Student: Which surface of the target does this minibinder cover?

Tutor: A largely helical surface of a bacterial sucrose phosphatase-like domain-containing protein, where charged and nonpolar side chains mingle. Every structure and binding verdict here is computed, not measured.

Student: The target sequence is: MTTLALPSEAARKIRYLLTDVDDTITTGGKLLPETFQALHRLHGAGIQIVPVTGGCAGWCDQIARTWPVAAVIGENGAFHITKDAGNRLIYHRWQEEETQSANQGKILETAFEILAQCPSLQLAKDQSFRLADVAIDYNQDVSRAPQEEVDFALGAFRRAGINAKASSIHINAWIGDFNKAKAARKLLGDKFGLQEQAMHEMVLYAGDAPNDEPMFAFFPNSVGMANIRPHWNSLSHHPAFVTEAESGLGFVEMADALLTAQTEQEGGESIKNSIGKPAKRAGNSVS

The 83-residue binder starts as: MKKLSKEEKEIFYAILNIAIFDMEDYVDETYLEYNKIEFDYDSGDSSYSKEDVKKAKKKYKDAEKFWADLVKLKFEVYKELKS

Folding the sequences together gives this model.
């Protein structure tokens, strides 16, 4: 495996951090004090943070209210949450509310058929807080289910025409043409006015699992937490940088590296590294 | 139909694992290509047509369905071997 460090020039251009939550920010389902402090340090440096999660709307509401974030993309892109000038939450849904509710009901029908055949799986305990998707728990409030049951569940949803992907803890199933990448690109355009070129230059993506691969493919500035390493050979698209620490401590490491690189950009090159390079390139050159 | 012995079921299970492993990579590859083509088309890139998006989506969905069929067969064998 080749690990590439994020170059200081690329790091200097980063103004936005899109990040998965489970086992990227959290560590074994917990938010460590060090990781929460890292979120605040990034925010204090002017980095716009957007968690991108398969987590339920109830979890996303808490994140939007209490974390130093600009927005939250939830249930794998089914909606995102912003705050208005008065700090009131605004939900932006990918589909009309009535359509999302009806689709969720259809997904639940298939989910119950799966659960009847898979004794190690259960509906996620947070299902009642979800607006659009269905989550089957295979590794959060149950012992890790046999891979045969996880694969069967994925196949059963997909055979029914339902999109399904596994995270480190859940099988998430949804109906609709949204996904994390589409939701992220739409949010970056709508809220921040970014065109694709700016997305490539100014956005850092952080993730830890194979379901982050489409984000690694789209965002050239990307970081994997160390717990991505067991999956490395199964990925077609790799993050540009991999932390030494896992999960939330890896997130701290990434934040430290990013902020250090941005601080040092004004001090320029050391004499031994880049003699005679006094000017730095501002942003992206326009042609 | 001829009933498979336990040893033959174990061989079939192993063959299904190999096929599923290969198909996982192929499904991922076709998914990423479909997303890229769809994104470029939706963004106004004249390099791709609406038909290109449909073709990429079909390729991905066909791969996904084949993977799902293999997994269903593996699960049936898994249950028989476990019992």
């Amino acid at each position: 495996m080749t690990t590439l460090a994020l170059p200081s020039e690329a790091a200097r251009k980063i103004r936005y951090l899109l990040t998965d939550v489970d086992d990227t920010i959290t560590t074994g389902g917990k938010l460590l004090p060090e990781t929460f402090q890292a979120l605040h340090r990034l925010h204090g440096a002017g980095i716009q943070i957007v968690p991108v999660t398969g987590g339920c709307a109830g979890w996303c509401d808490q994140i939007a209210r209490t974390w130093p974030v600009a927005a939250v993309i939830g249930e794998n892109g089914a909606f995102h949450i912003t705050k208005d000038a008065g700090n009131r939450l605004i939900y932006h849904r990918w589909q009309e509310e009535e359509t999302q509710s009806a689709n969720q009901g259809k997904i639940l029908e298939t989910a119950f058929e799966i659960l009847a055949q898979c004794p190690s799986l259960q509906l996620a305990k947070d299902q009642s807080f979800r607006l659009a998707d269905v989550a089957i728990d295979y590794n959060q409030d149950v012992s890790r289910a046999p891979q045969e049951e996880v694969d069967f569940a994925l196949g059963a949803f997909r055979r029914a025409g339902i999109n399904a992907k596994a995270s480190s803890i859940h099988i998430n199933a949804w109906i609709g043409d949204f996904n994390k990448a589409k939701a992220a690109r739409k949010l970056l355009g709508d809220k921040f006015g970014l065109q694709e070129q700016a997305m490539h230059e100014m956005v850092l993506y952080a993730g830890d699992a194979p379901n982050d691969e489409p984000m690694f493919a789209f965002f050239p500035n990307s970081v994997g937490m160390a717990n991505i390493r067991p999956h490395w050979n199964s990925l077609s698209h790799h993050p540009a940088f991999v932390t030494e620490a896992e999960s939330g401590l890896g997130f701290v490491e990434m934040a430290d590296a990013l902020l250090t690189a941005q601080t040092e950009q004004e001090g320029g090159e050391s004499i031994k590294n880049s003699i005679g390079k006094p000017a730095k390139r501002a942003g992206n050159s326009v042609s | 139909m001829k009933k498979l012995s336990k040893e033959e079921k174990e061989i079939f299970y192993a063959i299904l694992n190999i096929a599923i492993f290969d198909m996982e990579d192929y499904v991922d590859e076709t998914y990423l290509e479909y997303n890229k083509i769809e994104f470029d088309y939706d963004s106004g890139d004249s390099s791709y047509s609406k038909e290109d998006v449909k073709k990429a989506k079909k390729k991905y969905k066909d791969a996904e369905k084949f993977w799902a069929d293999l997994v269903k067969l593996k699960f049936e064998v898994y249950k028989e071997l476990k019992s």

How do they meet?

Tutor: The binder's second helix lays W67, A68, V71 and F75 along the target helix containing E148 through R159. Its first helix sets L32 against target E213 and H237, and F39 against target R185, E196 and F218. Each round makes substitutions in the parent, the best binder so far.

Student: What happens to binding with Y31→L, E64→L, F75→L and Y78→F?

Tutor: It likely drops sharply, and no reliable pose emerges. In the parent, Y31 rests on target K165, E64 pairs with target R158, Y78 meets target E148, and F75 spans target Q117, E148, E149 and F152. Losing charge and aromatic surface could both hurt, but the effects are inseparable. The start remains the parent.

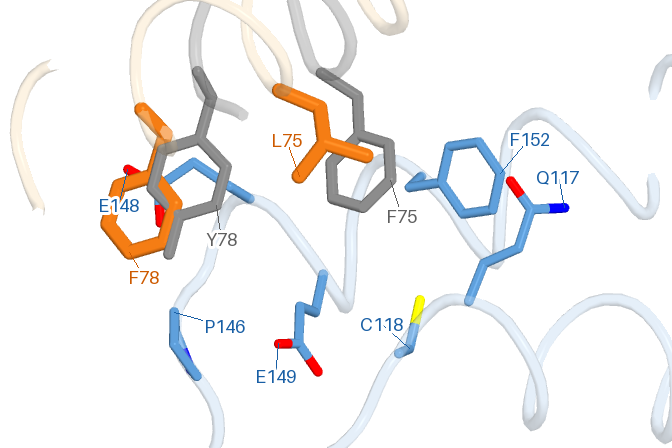
F75→L and Y78→F near target E148, E149 and F152, with old side chains gray, new ones orange and target residues blue. These views use one predicted model apiece and draw its polar contacts as dashes; some don't hold up in repeat predictions, and the text doesn't count them.

Student: Is L32→I with N35→D and Y78→F an improvement or a regression?

Tutor: A predicted regression, so the parent stays. Binder residue 32 keeps target H237 but trades E213 for P214 and A217. D35 forms a new salt bridge with target R185, and F78 still meets target E148. A new charge pair does not guarantee a better design.

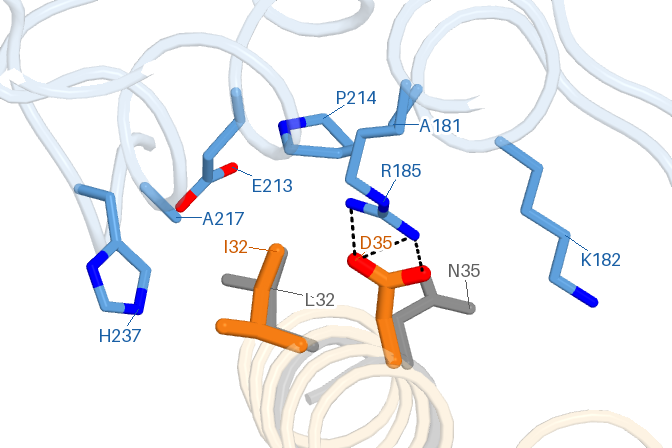
L32→I and N35→D beside target R185, E213, P214 and H237.

Student: Are E38→Q and F39→Y likely to reinforce the interaction?

Tutor: No, they likely undermine it, and both are dropped. Neutral Q38 loses the salt bridge to target K182. Y39 still lies against target R185 and F218, but hydrogen-bonds to E196 instead of packing against it. Either change could be responsible.

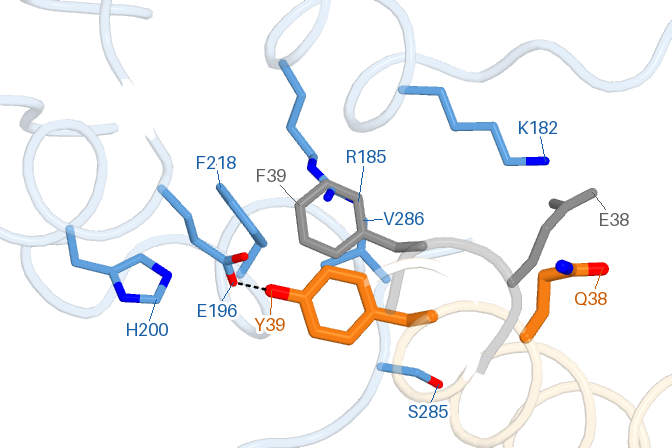
E38→Q and F39→Y with target K182, R185, E196 and F218.

Student: How would you rate F66→V with Y78→W?

Tutor: Beneficial, most likely, and this becomes the parent. Where tyrosine meets only target E148, the larger tryptophan also covers P146 and E149. Elsewhere, binder K74 gains a salt bridge to target D151, while binder K79 loses its hydrogen bond to target Q117. Position 66 has no lasting target contact either way, so the broader ring is the plausible cause, though it is not tested alone.

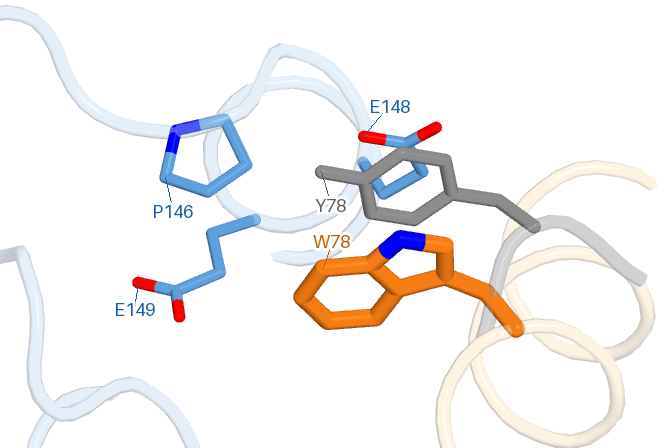
Y78→W beside target P146, E148 and E149.

Student: Does a variant with Y13→H, Y31→F and W67→F bind less well than the parent?

Tutor: Yes, far less well in the prediction, so it is set aside. H13 keeps the hydrogen bond to target E148. Y31 has no steady contact in this parent, and F31 only grazes target P214. W67 covers target D151, L154, G155 and R158, whereas F67 reaches just R158, which may account for the decline.

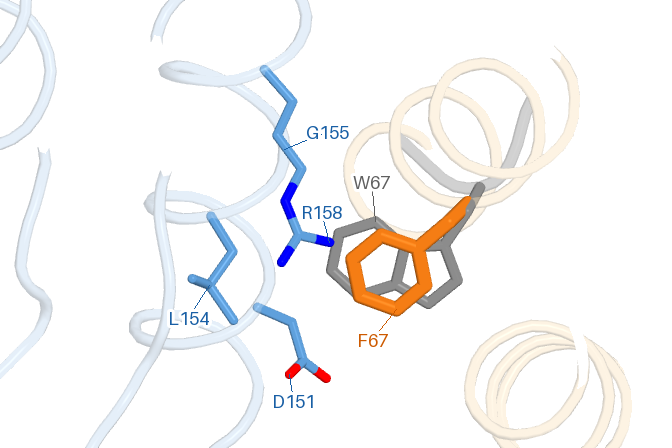
W67→F with target D151, L154, G155 and R158.

Student: Do W67→K, A68→R and V71→R improve binding?

Tutor: No, predicted binding is much worse, with no dependable pose, and the parent stands. Besides removing W67's ring, this puts long, charged side chains where A68 sits against target G155 and V71 against target D151. Crowding and repulsion from target R158 and R159 are reasonable suspects.

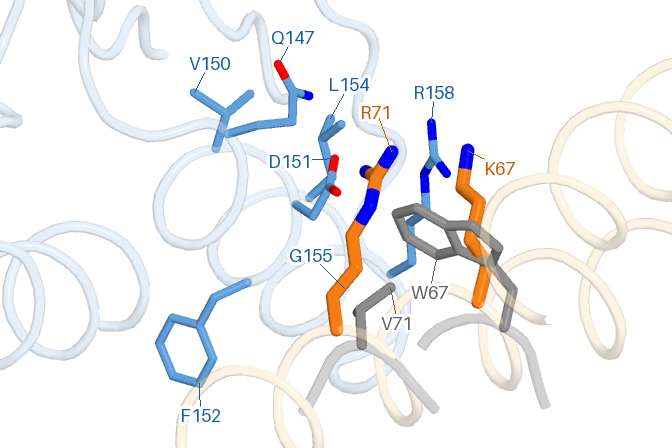
W67→K and V71→R, laid onto the parent's pose, near target D151, G155 and R158.

Student: Where does binding go with E64→W, W67→R and V71→Y?

Tutor: Likely far down, so none is kept. The variant cannot be placed confidently, leaving only the old contacts as evidence. It gives up E64's salt bridge to target R158, brings a positive charge near that arginine, and adds bulk where V71 meets target D151.

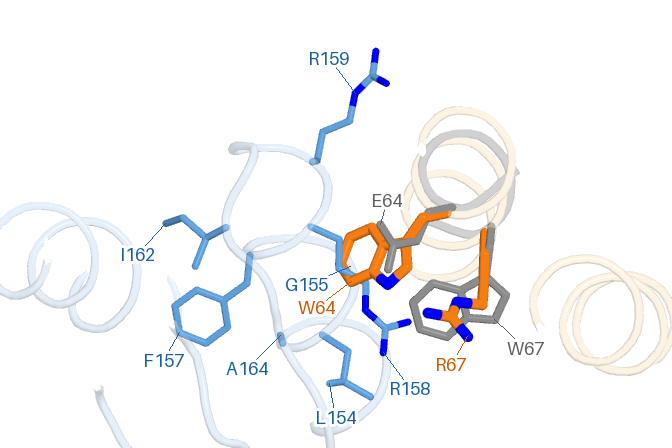
W67→R and E64→W, overlaid on the parent's pose, near target L154, R158 and R159.

Student: Is Y31→F with W67→F a step forward or back?

Tutor: A large step back, as modelled, without a trustworthy pose. The parent is unchanged. Y13→H is evidently not needed for such a loss. Since Y31 has no steady partner, suspicion falls on disturbing W67's packing along the target helix.

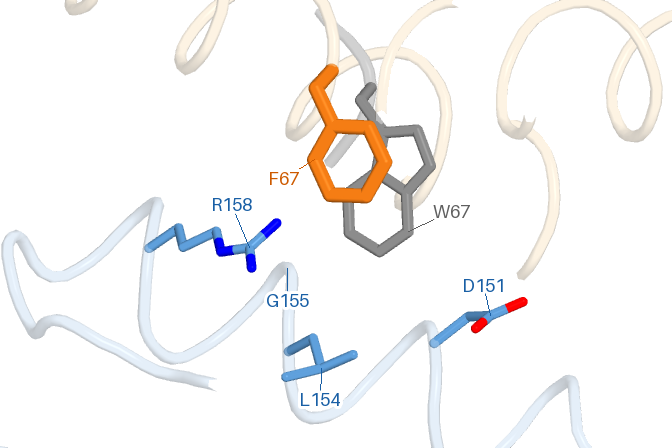
W67→F beside target D151, L154, G155 and R158.

Student: Would D25→Q with W67→F strengthen the interaction?

Tutor: No, it likely weakens it greatly, and the parent stays. Q25 brushes target N233 and S234, where D25 has no stable contact. F67 again retains only target R158, and binder K61 loses its hydrogen bond to target N163. A new salt bridge from binder D28 to target K165 apparently cannot compensate.

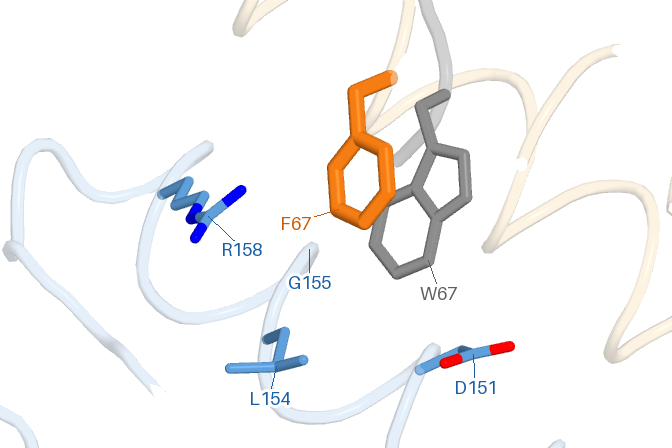
W67→F shown against target D151, L154, G155 and R158.

Student: What is your rating of D25→Q, D28→N and D42→E?

Tutor: Helpful, by prediction, and all three carry forward. D28 has no steady partner, but N28 hydrogen-bonds to target E213, which binder L32 now contacts too. Q25 lightly touches target S234, and residue 42 stays marginal, near target R185. Removing negative charge may ease the approach to that glutamate.

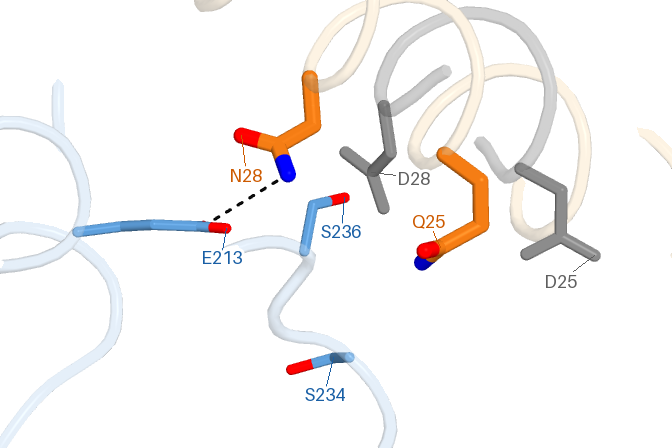
D28→N and D25→Q near target E213, S234 and S236.

Student: Is binding poorer with Y13→H, S43→N, K65→M and W67→F?

Tutor: No, it is predicted to be better, making this the parent. H13 preserves the hydrogen bond to target E148, and N43 gives up a faint contact with target E196. M65 lies against target R159, which the like-charged lysine only skims. F67 lets go of target D151 but holds L154, G155 and R158. Binder E29 and N35 gain hydrogen bonds to target S236 and N179, respectively.

Student: Why does W67→F fare differently here?

Tutor: Its surroundings differ. Uncharged M65 may help the helix settle so that a smaller ring suffices, but nothing isolates that effect or shows that phenylalanine itself helps.

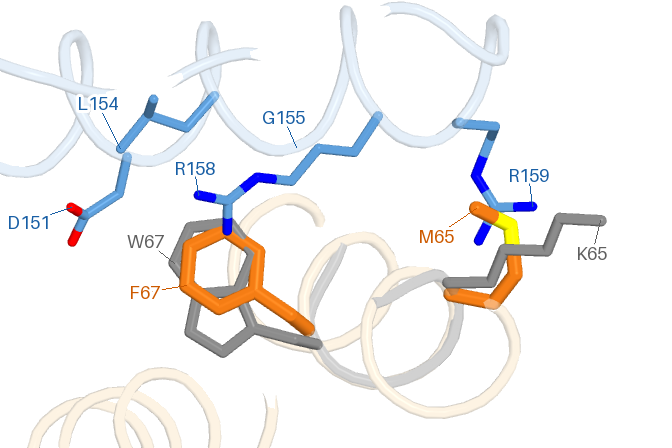
W67→F and K65→M with target L154, G155, R158 and R159.

Student: Does binding improve with F21→T, L32→V and A68→P?

Tutor: No, it is expected to worsen greatly, so all are discarded. T21 loses the ring's contact with target S234, while V32 keeps target E213, P214 and H237. P68 still meets target G155 and R159 and adds R158, but binder M65, V71 and F75 each lose some packing. Proline lacks the backbone hydrogen that helices use for bonding, so distortion is plausible.

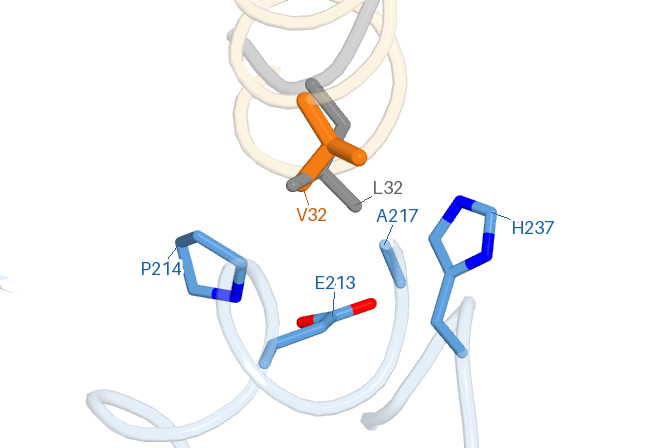
L32→V near target E213, P214 and H237.

Student: What do Y60→W, V71→A and K72→E do to binding?

Tutor: It likely goes up, giving a new parent. K72 merely grazes target F152, whereas E72 forms a salt bridge with target R159. A71 keeps target D151 but loses F152, and either ring at 60 only skims target N163. The charge reversal is the most persuasive explanation, though it shares the round.

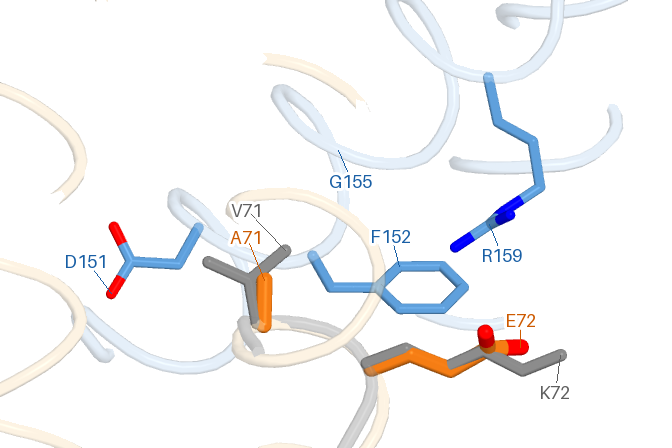
V71→A and K72→E beside target D151, F152 and R159.

Student: Are E24→D, F39→L and A71→G a gain or a loss?

Tutor: Neither; predicted binding is about level, and the parent stays. D24 preserves the salt bridge to target R158. L39 keeps target R185 and F218 but loses E196, and G71 only brushes target D151 and F152. Binder F67 gains packing against target R158, while binder E64 loses its salt bridge there, so the changes may offset one another.

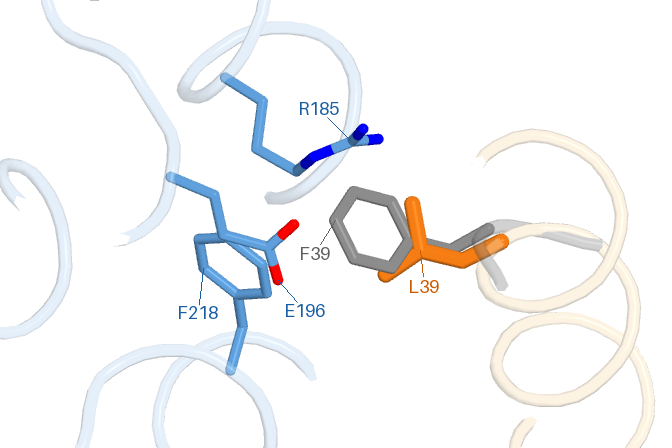
F39→L with target R185, E196 and F218.

Student: Which design comes out best overall?

Tutor: The current parent, with a confidently modelled interface and far better predicted binding than the start. It carries Y13→H, D25→Q, D28→N, D42→E, S43→N, Y60→W, K65→M, F66→V, W67→F, V71→A, K72→E and Y78→W.

Its sequence is: MKKLSKEEKEIFHAILNIAIFDMEQYVNETYLEYNKIEFDYENGDSSYSKEDVKKAKKKWKDAEMVFADLAELKFEVWKELKS

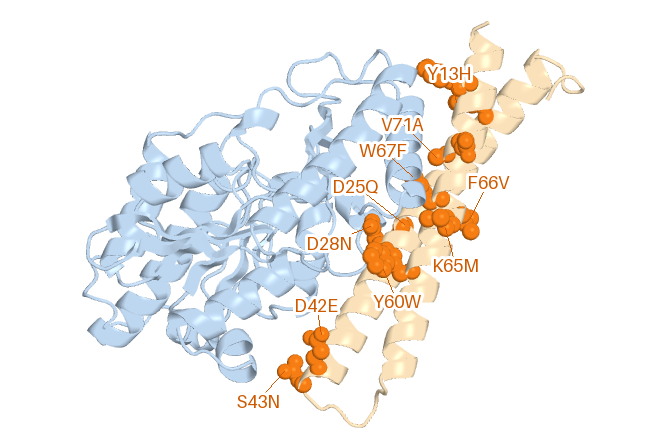
The final complex, with the target pale blue, the binder pale orange and side chains that differ from the start as orange spheres.

Student: So what does this target want from a binder?

Tutor: The predictions favor aromatic side chains at binder positions 67, 75 and 78, lying along the target from P146 to G155, with alanine at 68 and something small at 71. Around target R158 and R159, they favor acids at binder 24, 64, 69 and 72, and uncharged methionine at 65. Binder K74 complements target D151.

On the binder's first helix, they favor leucine at 32, a sizeable nonpolar group at 39, an acid at 38 facing target K182, and neutral amides at 25 and 28. Because the substitutions come in groups, these preferences are inferences. They argue against positive charge at 67, bulky residues at 68 or 71, proline within the second helix, and shrinking the ring at 67 without regard to its neighbors.